# Sequence changes in a minibinder against an ArsR family transcriptional regulator

The target, an ArsR family regulator from Pseudomonadota (possibly a single domain): MPDYNQHMAGHRRLNILNLLDNALVYTLNEVDVKAQLAALGQNVSTDTLRGDLQWLHEQGLVYAKHEAGIWVTTLTSRGGDVRMGLSEVPGVARPEPK

The starting binder, 73 residues long: MEEKLEELIKEAEKNGESPMKISQYKTALAALKISPASVEQLERMIESFKKWGNNPVLKAFIELIEEKIKELQ

Folding the sequences together gives this model.
């Protein structure tokens, strides 16, 4: 049975994909992701954010790399499909209809 | 062309564009300098820059990407 932490993580991960879709070259550094998540009411630690970014990377939904002491993440085509609801990945919330 | 982008970004920063917008310009420039990309990916990026707006920094990004596409073809 999924608990509230897994439910909240799923929505946070969807929000991350949407933020990347709206970013220049579909890429954000972790400081910008964290700030934009906080603006959506999802204040998380750097460790939690990096856990989500690593998880998304392992699913093929983003490409996350450590560059100059900071994580930089780029949305993949598959991540774009998932955020639009064209594909589904367990652990990412489904986008809201309409 | 990359030097022109760096100057335009510095000028935008001096003109008071938001720190978050400047951070995205710098991140995008770094990603384009070192990441190989297919023509298809580069064309998607052009559409992204067009959606963001119409200013000298964004136009310079599009020009750089168009040059990279020509090199791959």
């Amino acid at each position: 049975m999924p608990d509230y932490n897994q439910h909240m993580a799923g929505h946070r991960r969807l929000n991350i994909l949407n933020l990347l879709d709206n970013a220049l070259v579909y890429t954000l550094n972790e400081v910008d992701v964290k700030a934009q998540l906080a603006a959506l009411g999802q204040n998380v630690s750097t460790d939690t954010l990096r856990g989500d970014l690593q998880w998304l990377h392992e699913q093929g939904l983003v490409y996350a790399k450590h560059e100059a002491g900071i994580w930089v993440t780029t949305l993949t085509s598959r991540g774009g499909d998932v955020r639009m609801g064209l594909s589904e990945v367990p652990g990412v919330a489904r986008p809201e209809p309409k | 062309m990359e030097e022109k982008l760096e100057e335009l970004i510095k000028e935008a920063e001096k003109n008071g564009e938001s720190p978050m917008k400047i951070s995205q310009y710098k991140t995008a420039l770094a990603a384009l300098k070192i990441s190989p990309a297919s023509v298809e990916q580069l064309e998607r990026m052009i559409e992204s820059f067009k959606k963001w707006g119409n200013n000298p920094v964004l136009k310079a990004f599009i020009e750089l990407i168009e040059e990279k596409i020509k090199e791959l073809q």

The site centers on the target's Ala23-Leu24-Val25-Tyr26 loop, which offers hydrophobic side chains and backbone hydrogen-bond partners. Binder helices 2 and 3 meet this loop, with the target's strands alongside. All structures and binding outcomes here are computed, and none is measured. Each mutant is built on and compared with the reference, meaning the best design so far.

## p.Ser23Tyr + p.Trp52Val

Binder Ser23, in helix 2, hydrogen-bonds to target Asn29 and Asp32. Binder Trp52, in helix 3, bonds to the target's Asn22 backbone and rests against its Leu24. With both changes, predicted binding appears diminished.

The modelled pose is too uncertain to read. Losing either set of contacts could be responsible, and the start remains the reference.

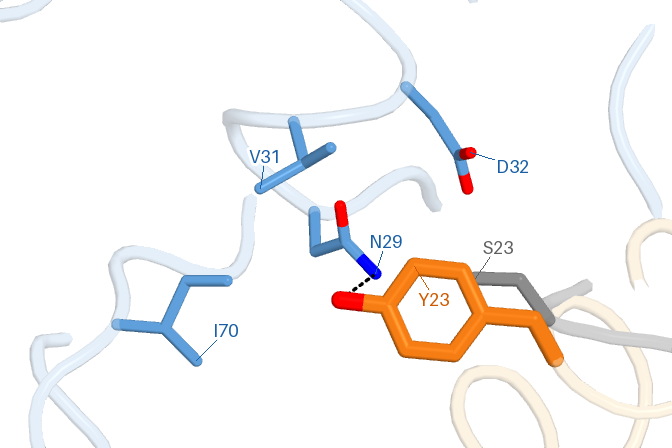
Binder p.Ser23Tyr near target Asn29 and Asp32, with the old side chain gray, the new one orange and target residues blue. Here and below, any dashes link polar atoms that lie close in one sampled model; a bond that most other predictions lack is treated as absent in the text.

## p.Ser35Glu

Binder Ser35 sits in a loop without a consistent target contact. So here's the deal with this mutant: it is predicted to bind about the same.

The glutamate cannot be placed reliably, and the change is not kept.

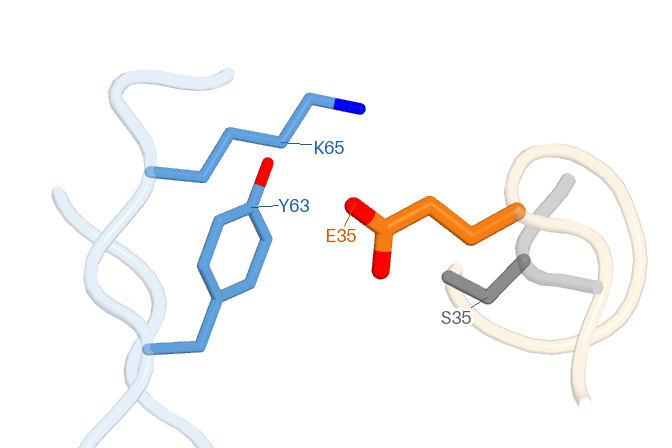
Binder p.Ser35Glu near target Tyr63 and Lys65.

## p.Arg44Lys

Binder Arg44, in helix 3, lies against target Tyr26 and hydrogen-bonds to it through its own backbone. According to the prediction, the mutant binds much like the reference.

Its pose is uncertain, but another long, positive side chain plausibly does a similar job. Arginine stays.

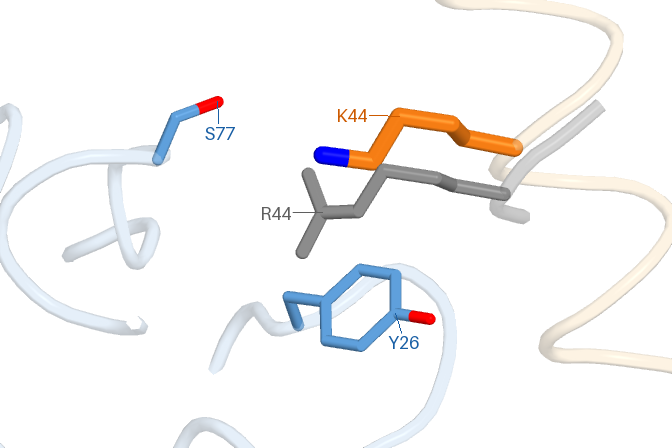
Binder p.Arg44Lys beside target Tyr26 and Ser77.

## p.Ala28Leu + p.Trp52Tyr

Binder Ala28, in helix 2, touches target Val25, while binder Trp52 engages target Asn22 and Leu24. Following these changes, the target is expected to be bound worse than by the reference.

No dependable pose emerges. Leucine might crowd the target loop, or tyrosine might substitute poorly for the larger indole. Both changes are dropped.

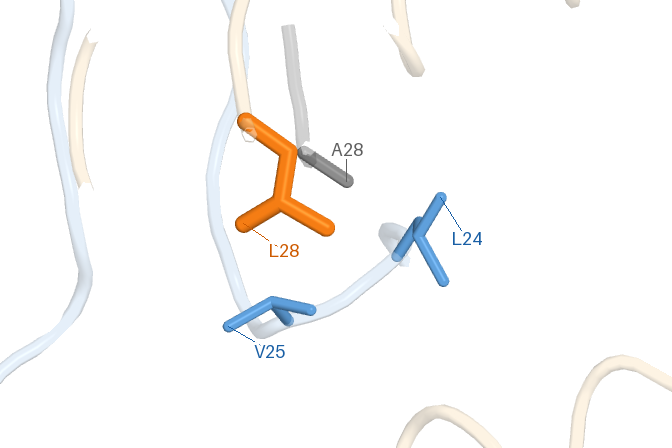
Binder p.Ala28Leu beside target Leu24 and Val25.

## p.Ala30Leu + p.Phe61Ile

Neither binder Ala30 (helix 2) nor Phe61 (helix 4) holds a lasting target contact. Compared with the reference, changing both produces tighter predicted binding.

The new leucine reaches target Glu67, and the isoleucine grazes target Leu24 and Val25. Binder Thr27 gains a hydrogen bond to target Asn29, and binder Ile34 and Ser35 meet target Lys65 and Tyr63, respectively. In exchange, binder Gln24 leaves target Leu28 and binder Trp52 loses its hydrogen bond. Broader coverage of the strands may explain the gain, though neither change can be credited alone. This becomes the reference.

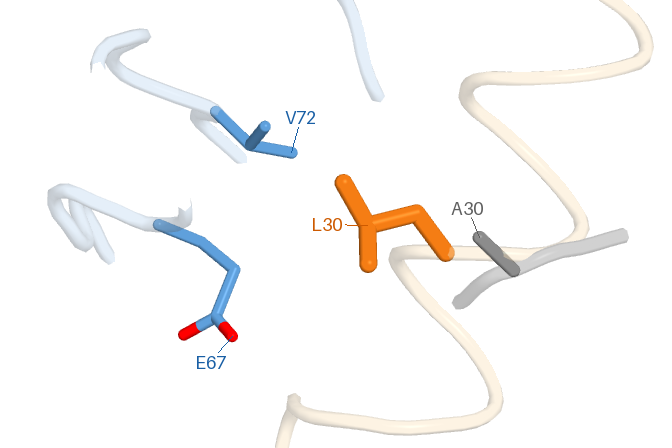
Binder p.Ala30Leu near target Glu67 and Val72.

## p.Met45Ile + p.Lys51Arg

In binder helix 3, Met45 rests on target Val25 and Tyr26, and Lys51 skims target Asp21 and Asn22. When both changes are introduced, the modelled complex is about as tight as before.

Isoleucine keeps methionine's partners, arginine finds no lasting one, and binder Leu32 picks up target Val25. The hydrophobic contact seems to tolerate either shape. The reference stands.

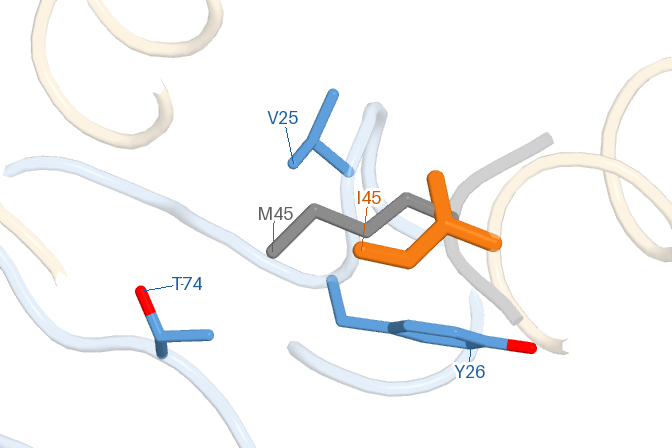
Binder p.Met45Ile with target Val25, Tyr26 and Thr74.

## p.Ala37Phe

Binder Ala37 is a loop residue with no regular target partner. In the presence of p.Ala37Phe, predicted binding appears enhanced.

The ring settles against target Thr74, which binder Ser35 now contacts too. The larger side chain probably bridges a gap to the strand that alanine cannot span. This mutant takes over as the reference.

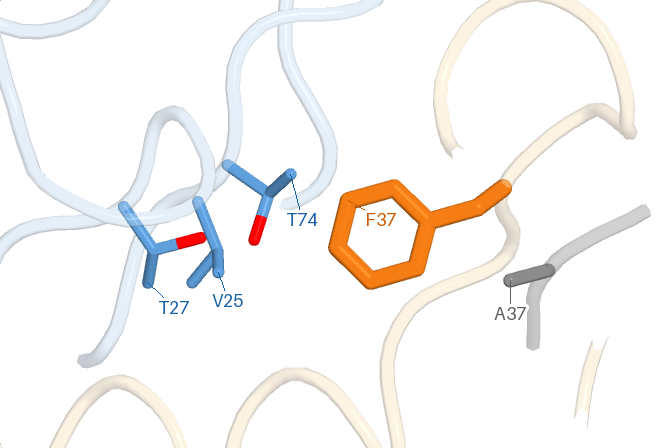
Binder p.Ala37Phe with target Val25, Thr27 and Thr74.

## p.Ala31Gln + p.Ser35Val

Binder Ala31, in helix 2, sits against target Thr27. Binder Ser35 touches target Tyr63 and Thr74, hydrogen-bonding to the latter. Here's the deal with this pair: it is predicted to bind far worse.

There is no trustworthy pose to inspect. Glutamine may be too bulky for alanine's space, and valine lacks serine's hydroxyl. Neither is kept.

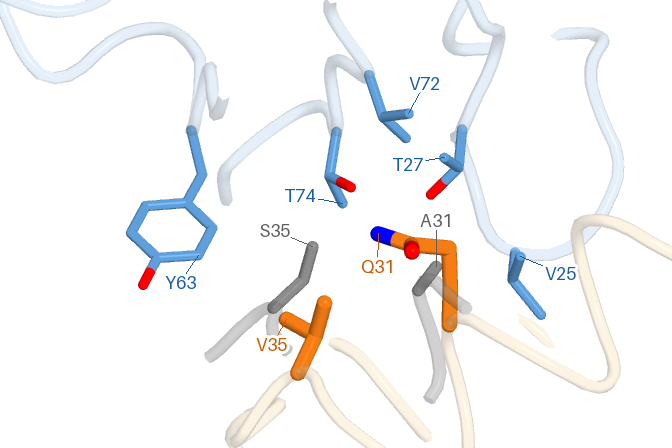
Binder p.Ala31Gln + p.Ser35Val near target Thr27, Tyr63 and Thr74.

## p.Ala31Thr + p.Ser35Met

Again the starting contacts are binder Ala31 on target Thr27 and binder Ser35 on target Tyr63 and Thr74. The prediction has this mutant binding worse than the reference.

Threonine retains target Thr27, while methionine keeps target Tyr63 but loses Thr74. Binder Gln24 regains target Leu28, but binder Pro36 leaves target Tyr63 and binder Gln41 loses its bond to the target's Leu75 backbone. Added bulk at either position could be displacing neighbors, and the pair is set aside.

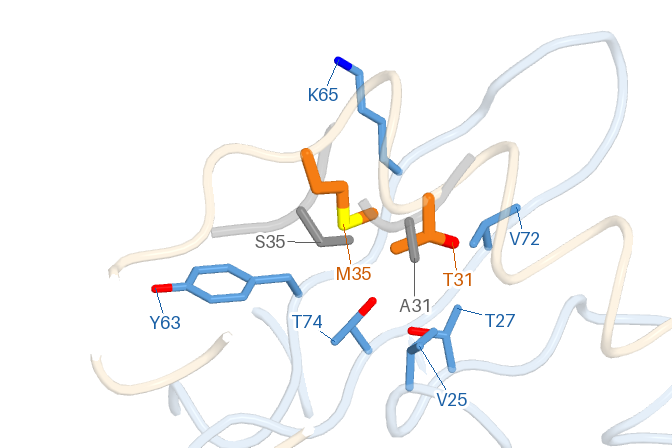
Binder p.Ala31Thr + p.Ser35Met near target Thr27, Tyr63 and Thr74.

## p.Phe49Ala

Binder Phe49, in helix 3, leans on target Leu24. Following this change, the target is expected to be bound far better than by the reference.

Alanine only brushes target Leu24 and Val25, but contacts shift around it. Binder Gln24 gains a hydrogen bond to the target's Leu24 backbone and contact with its Leu28, and binder Thr27 nestles against target Asn29. Binder Ala28, Leu30 and Ala31 lose target Val25, Glu67 and Thr27, respectively.

The likely reading is that the ring obstructs a better seating on the loop: a residue can touch the target and still be in the way. This is the new reference.

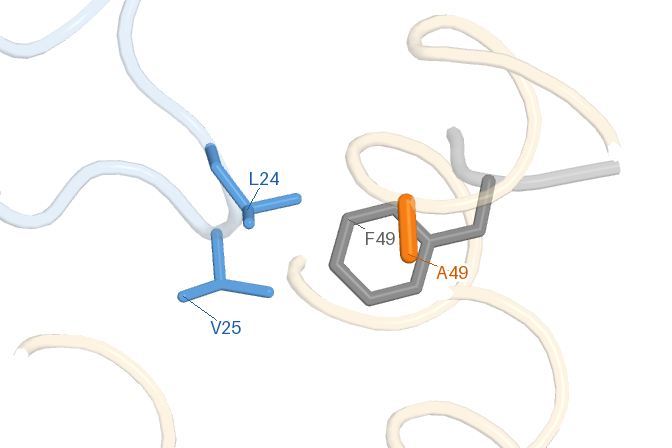
Binder p.Phe49Ala beside target Leu24 and Val25, with the old binder superimposed on the new pose.

## p.Trp52Asp

Binder Trp52 now bonds to the target's Asn22 backbone and covers its Ala23 and Leu24. When aspartate is introduced, the complex is essentially no different in predicted strength.

Aspartate touches only target Leu24. Binder Gln24 loses its recent gains, and binder Ala28 loses contact with target Leu24. The contacts don't explain why this costs so little. Tryptophan stays.

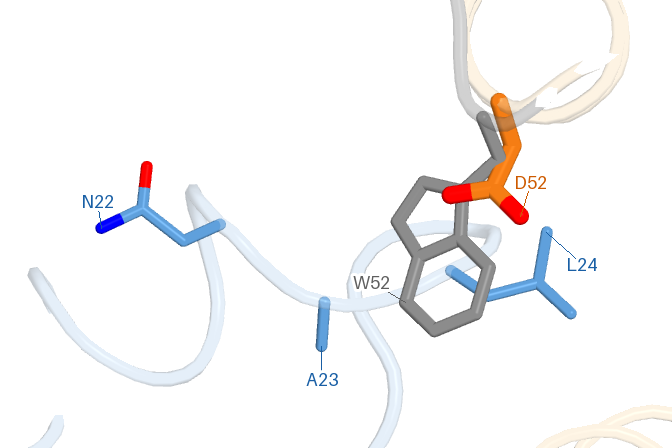
Binder p.Trp52Asp with target Asn22, Ala23 and Leu24.

## p.Gln41Asn

Binder Gln41, in helix 3, hydrogen-bonds to the backbone of target Leu75. Asparagine here, compared with the reference, produces looser predicted binding.

It merely skims target Thr76 and Ser77. Binder Glu40 gains a bond to target Ser77, while binder Gln24 loses target Leu28. One methylene shorter, the amide probably cannot reach its backbone partner, so glutamine remains.

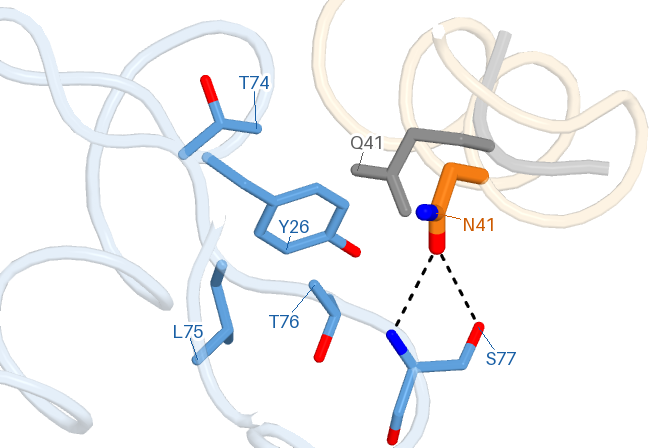
Binder p.Gln41Asn near target Leu75, Thr76 and Ser77.

## p.Arg44Lys on the current reference

Binder Arg44 now lies along target Tyr26 and Ser77 and bonds to the target's Leu75 backbone. With lysine present, computed binding appears unaffected.

Lysine hydrogen-bonds to target Ser77 instead, and binder Leu30 loses target Val72. One polar contact may compensate for the other. The reference is unchanged.

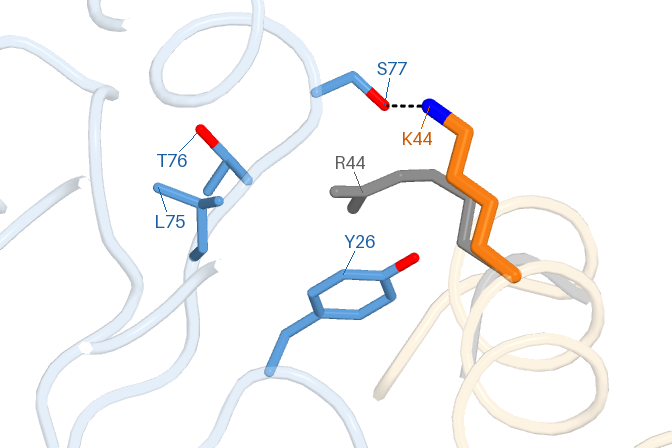
Binder p.Arg44Lys with target Tyr26, Leu75 and Ser77.

## p.Phe37Leu + p.Arg44Leu

Binder Phe37 covers target Thr74, and binder Arg44 engages target Tyr26, Leu75 and Ser77. So here's the deal with the double leucine mutant: it is predicted to bind worse.

Only glancing contacts with target Thr74, Tyr26 and Ser77 survive at these positions, and binder Ser48 loses its bond to the target's Ala23 backbone. Leucine may lack the reach at either site, and its side chain cannot hydrogen-bond. Neither change carries forward.

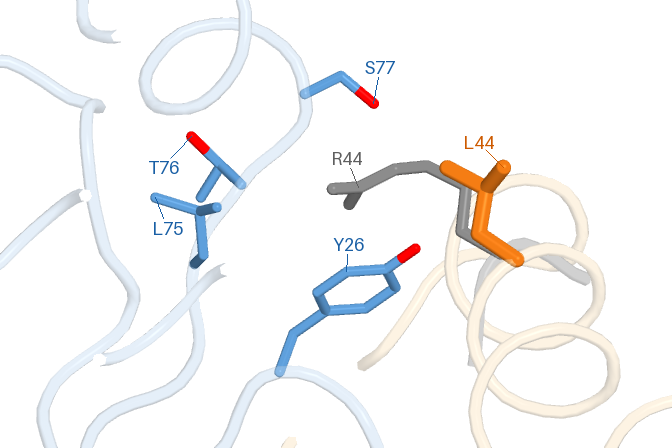
Binder p.Arg44Leu with target Tyr26, Leu75 and Ser77.

## p.Leu30His + p.Gln41Arg

Binder Leu30 rests on target Val72, and binder Gln41 bonds to the target's Leu75 backbone. According to the prediction, this mutant binds worse than the reference.

Histidine hardly reaches target Glu67 and Val72. Arginine preserves the backbone bond and adds target Tyr26 and Thr76, and binder Met45 also gains that tyrosine. However, binder Arg44 loses target Leu75 and Ser77, and binder Ile34 loses its backbone bond to target Lys65. Poorer hydrophobic contact or competition between neighboring arginines could be the cause. The pair is dropped.

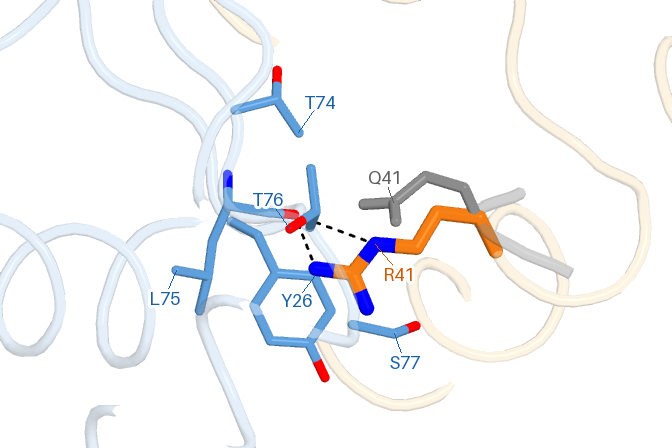
Binder p.Gln41Arg near target Tyr26, Leu75 and Thr76.

## p.Glu40Arg

Binder Glu40, in helix 3, makes only marginal contact with target Ser77. Following the charge reversal, the target is expected to be bound about as well as by the reference.

Arginine finds no regular partner, suggesting a peripheral position. Glutamate stays.

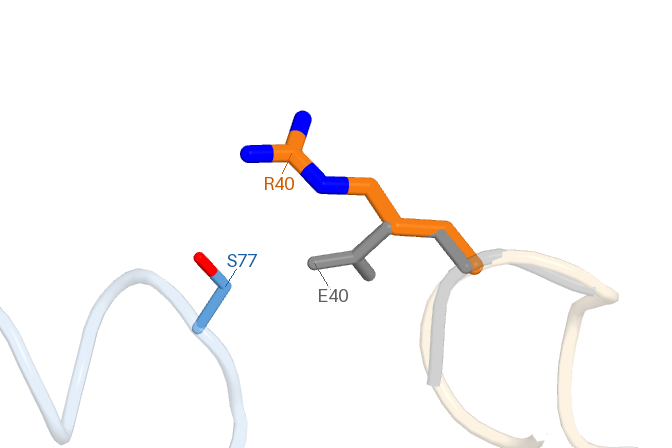
Binder p.Glu40Arg near target Ser77.

## p.Ala30Leu + p.Ala37Phe + p.Phe49Ala + p.Phe61Ile

These retained changes give the best design of the series, with a confidently modelled interface and far better predicted binding than the start.

Its sequence: MEEKLEELIKEAEKNGESPMKISQYKTALLALKISPFSVEQLERMIESAKKWGNNPVLKAIIELIEEKIKELQ

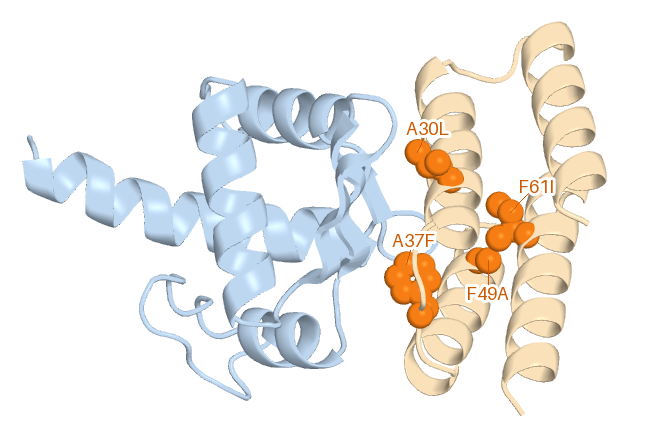
The whole final complex, with the target pale blue, the binder pale orange and side chains that differ from the start as orange spheres.

## What this target wants from a binder

The predictions favor hydrophobic cover for target Leu24 and Val25, supplied by binder Tyr25, Ala28, Met45, Trp52 and Leu58, with small alanine preferred over phenylalanine at binder position 49. Hydrogen bonds surround this patch: binder Gln24 and Ser48 engage the target loop's backbone, and binder Ser23 and Thr27 engage target Asn29.

Along the strands, they favor an aromatic at binder position 37 against target Thr74, and glutamine's reach at binder position 41 for target Leu75. Binder position 44 accepts arginine or lysine. Binder Leu30, introduced only together with Ile61, covers target Val72, while binder residues 34 to 36 cover target Tyr63, Lys65 and Glu67. Binder position 40 tolerates charge reversal, and position 52 tolerates aspartate in the best design.

The predictions argue against restoring the ring at binder position 49 or shortening binder Gln41. More tentatively, since these changes come in pairs, they disfavor extra bulk at binder positions 23, 28 and 31, hydrophobic replacements at 35, leucines at 37 and 44, and histidine at 30 combined with arginine at 41.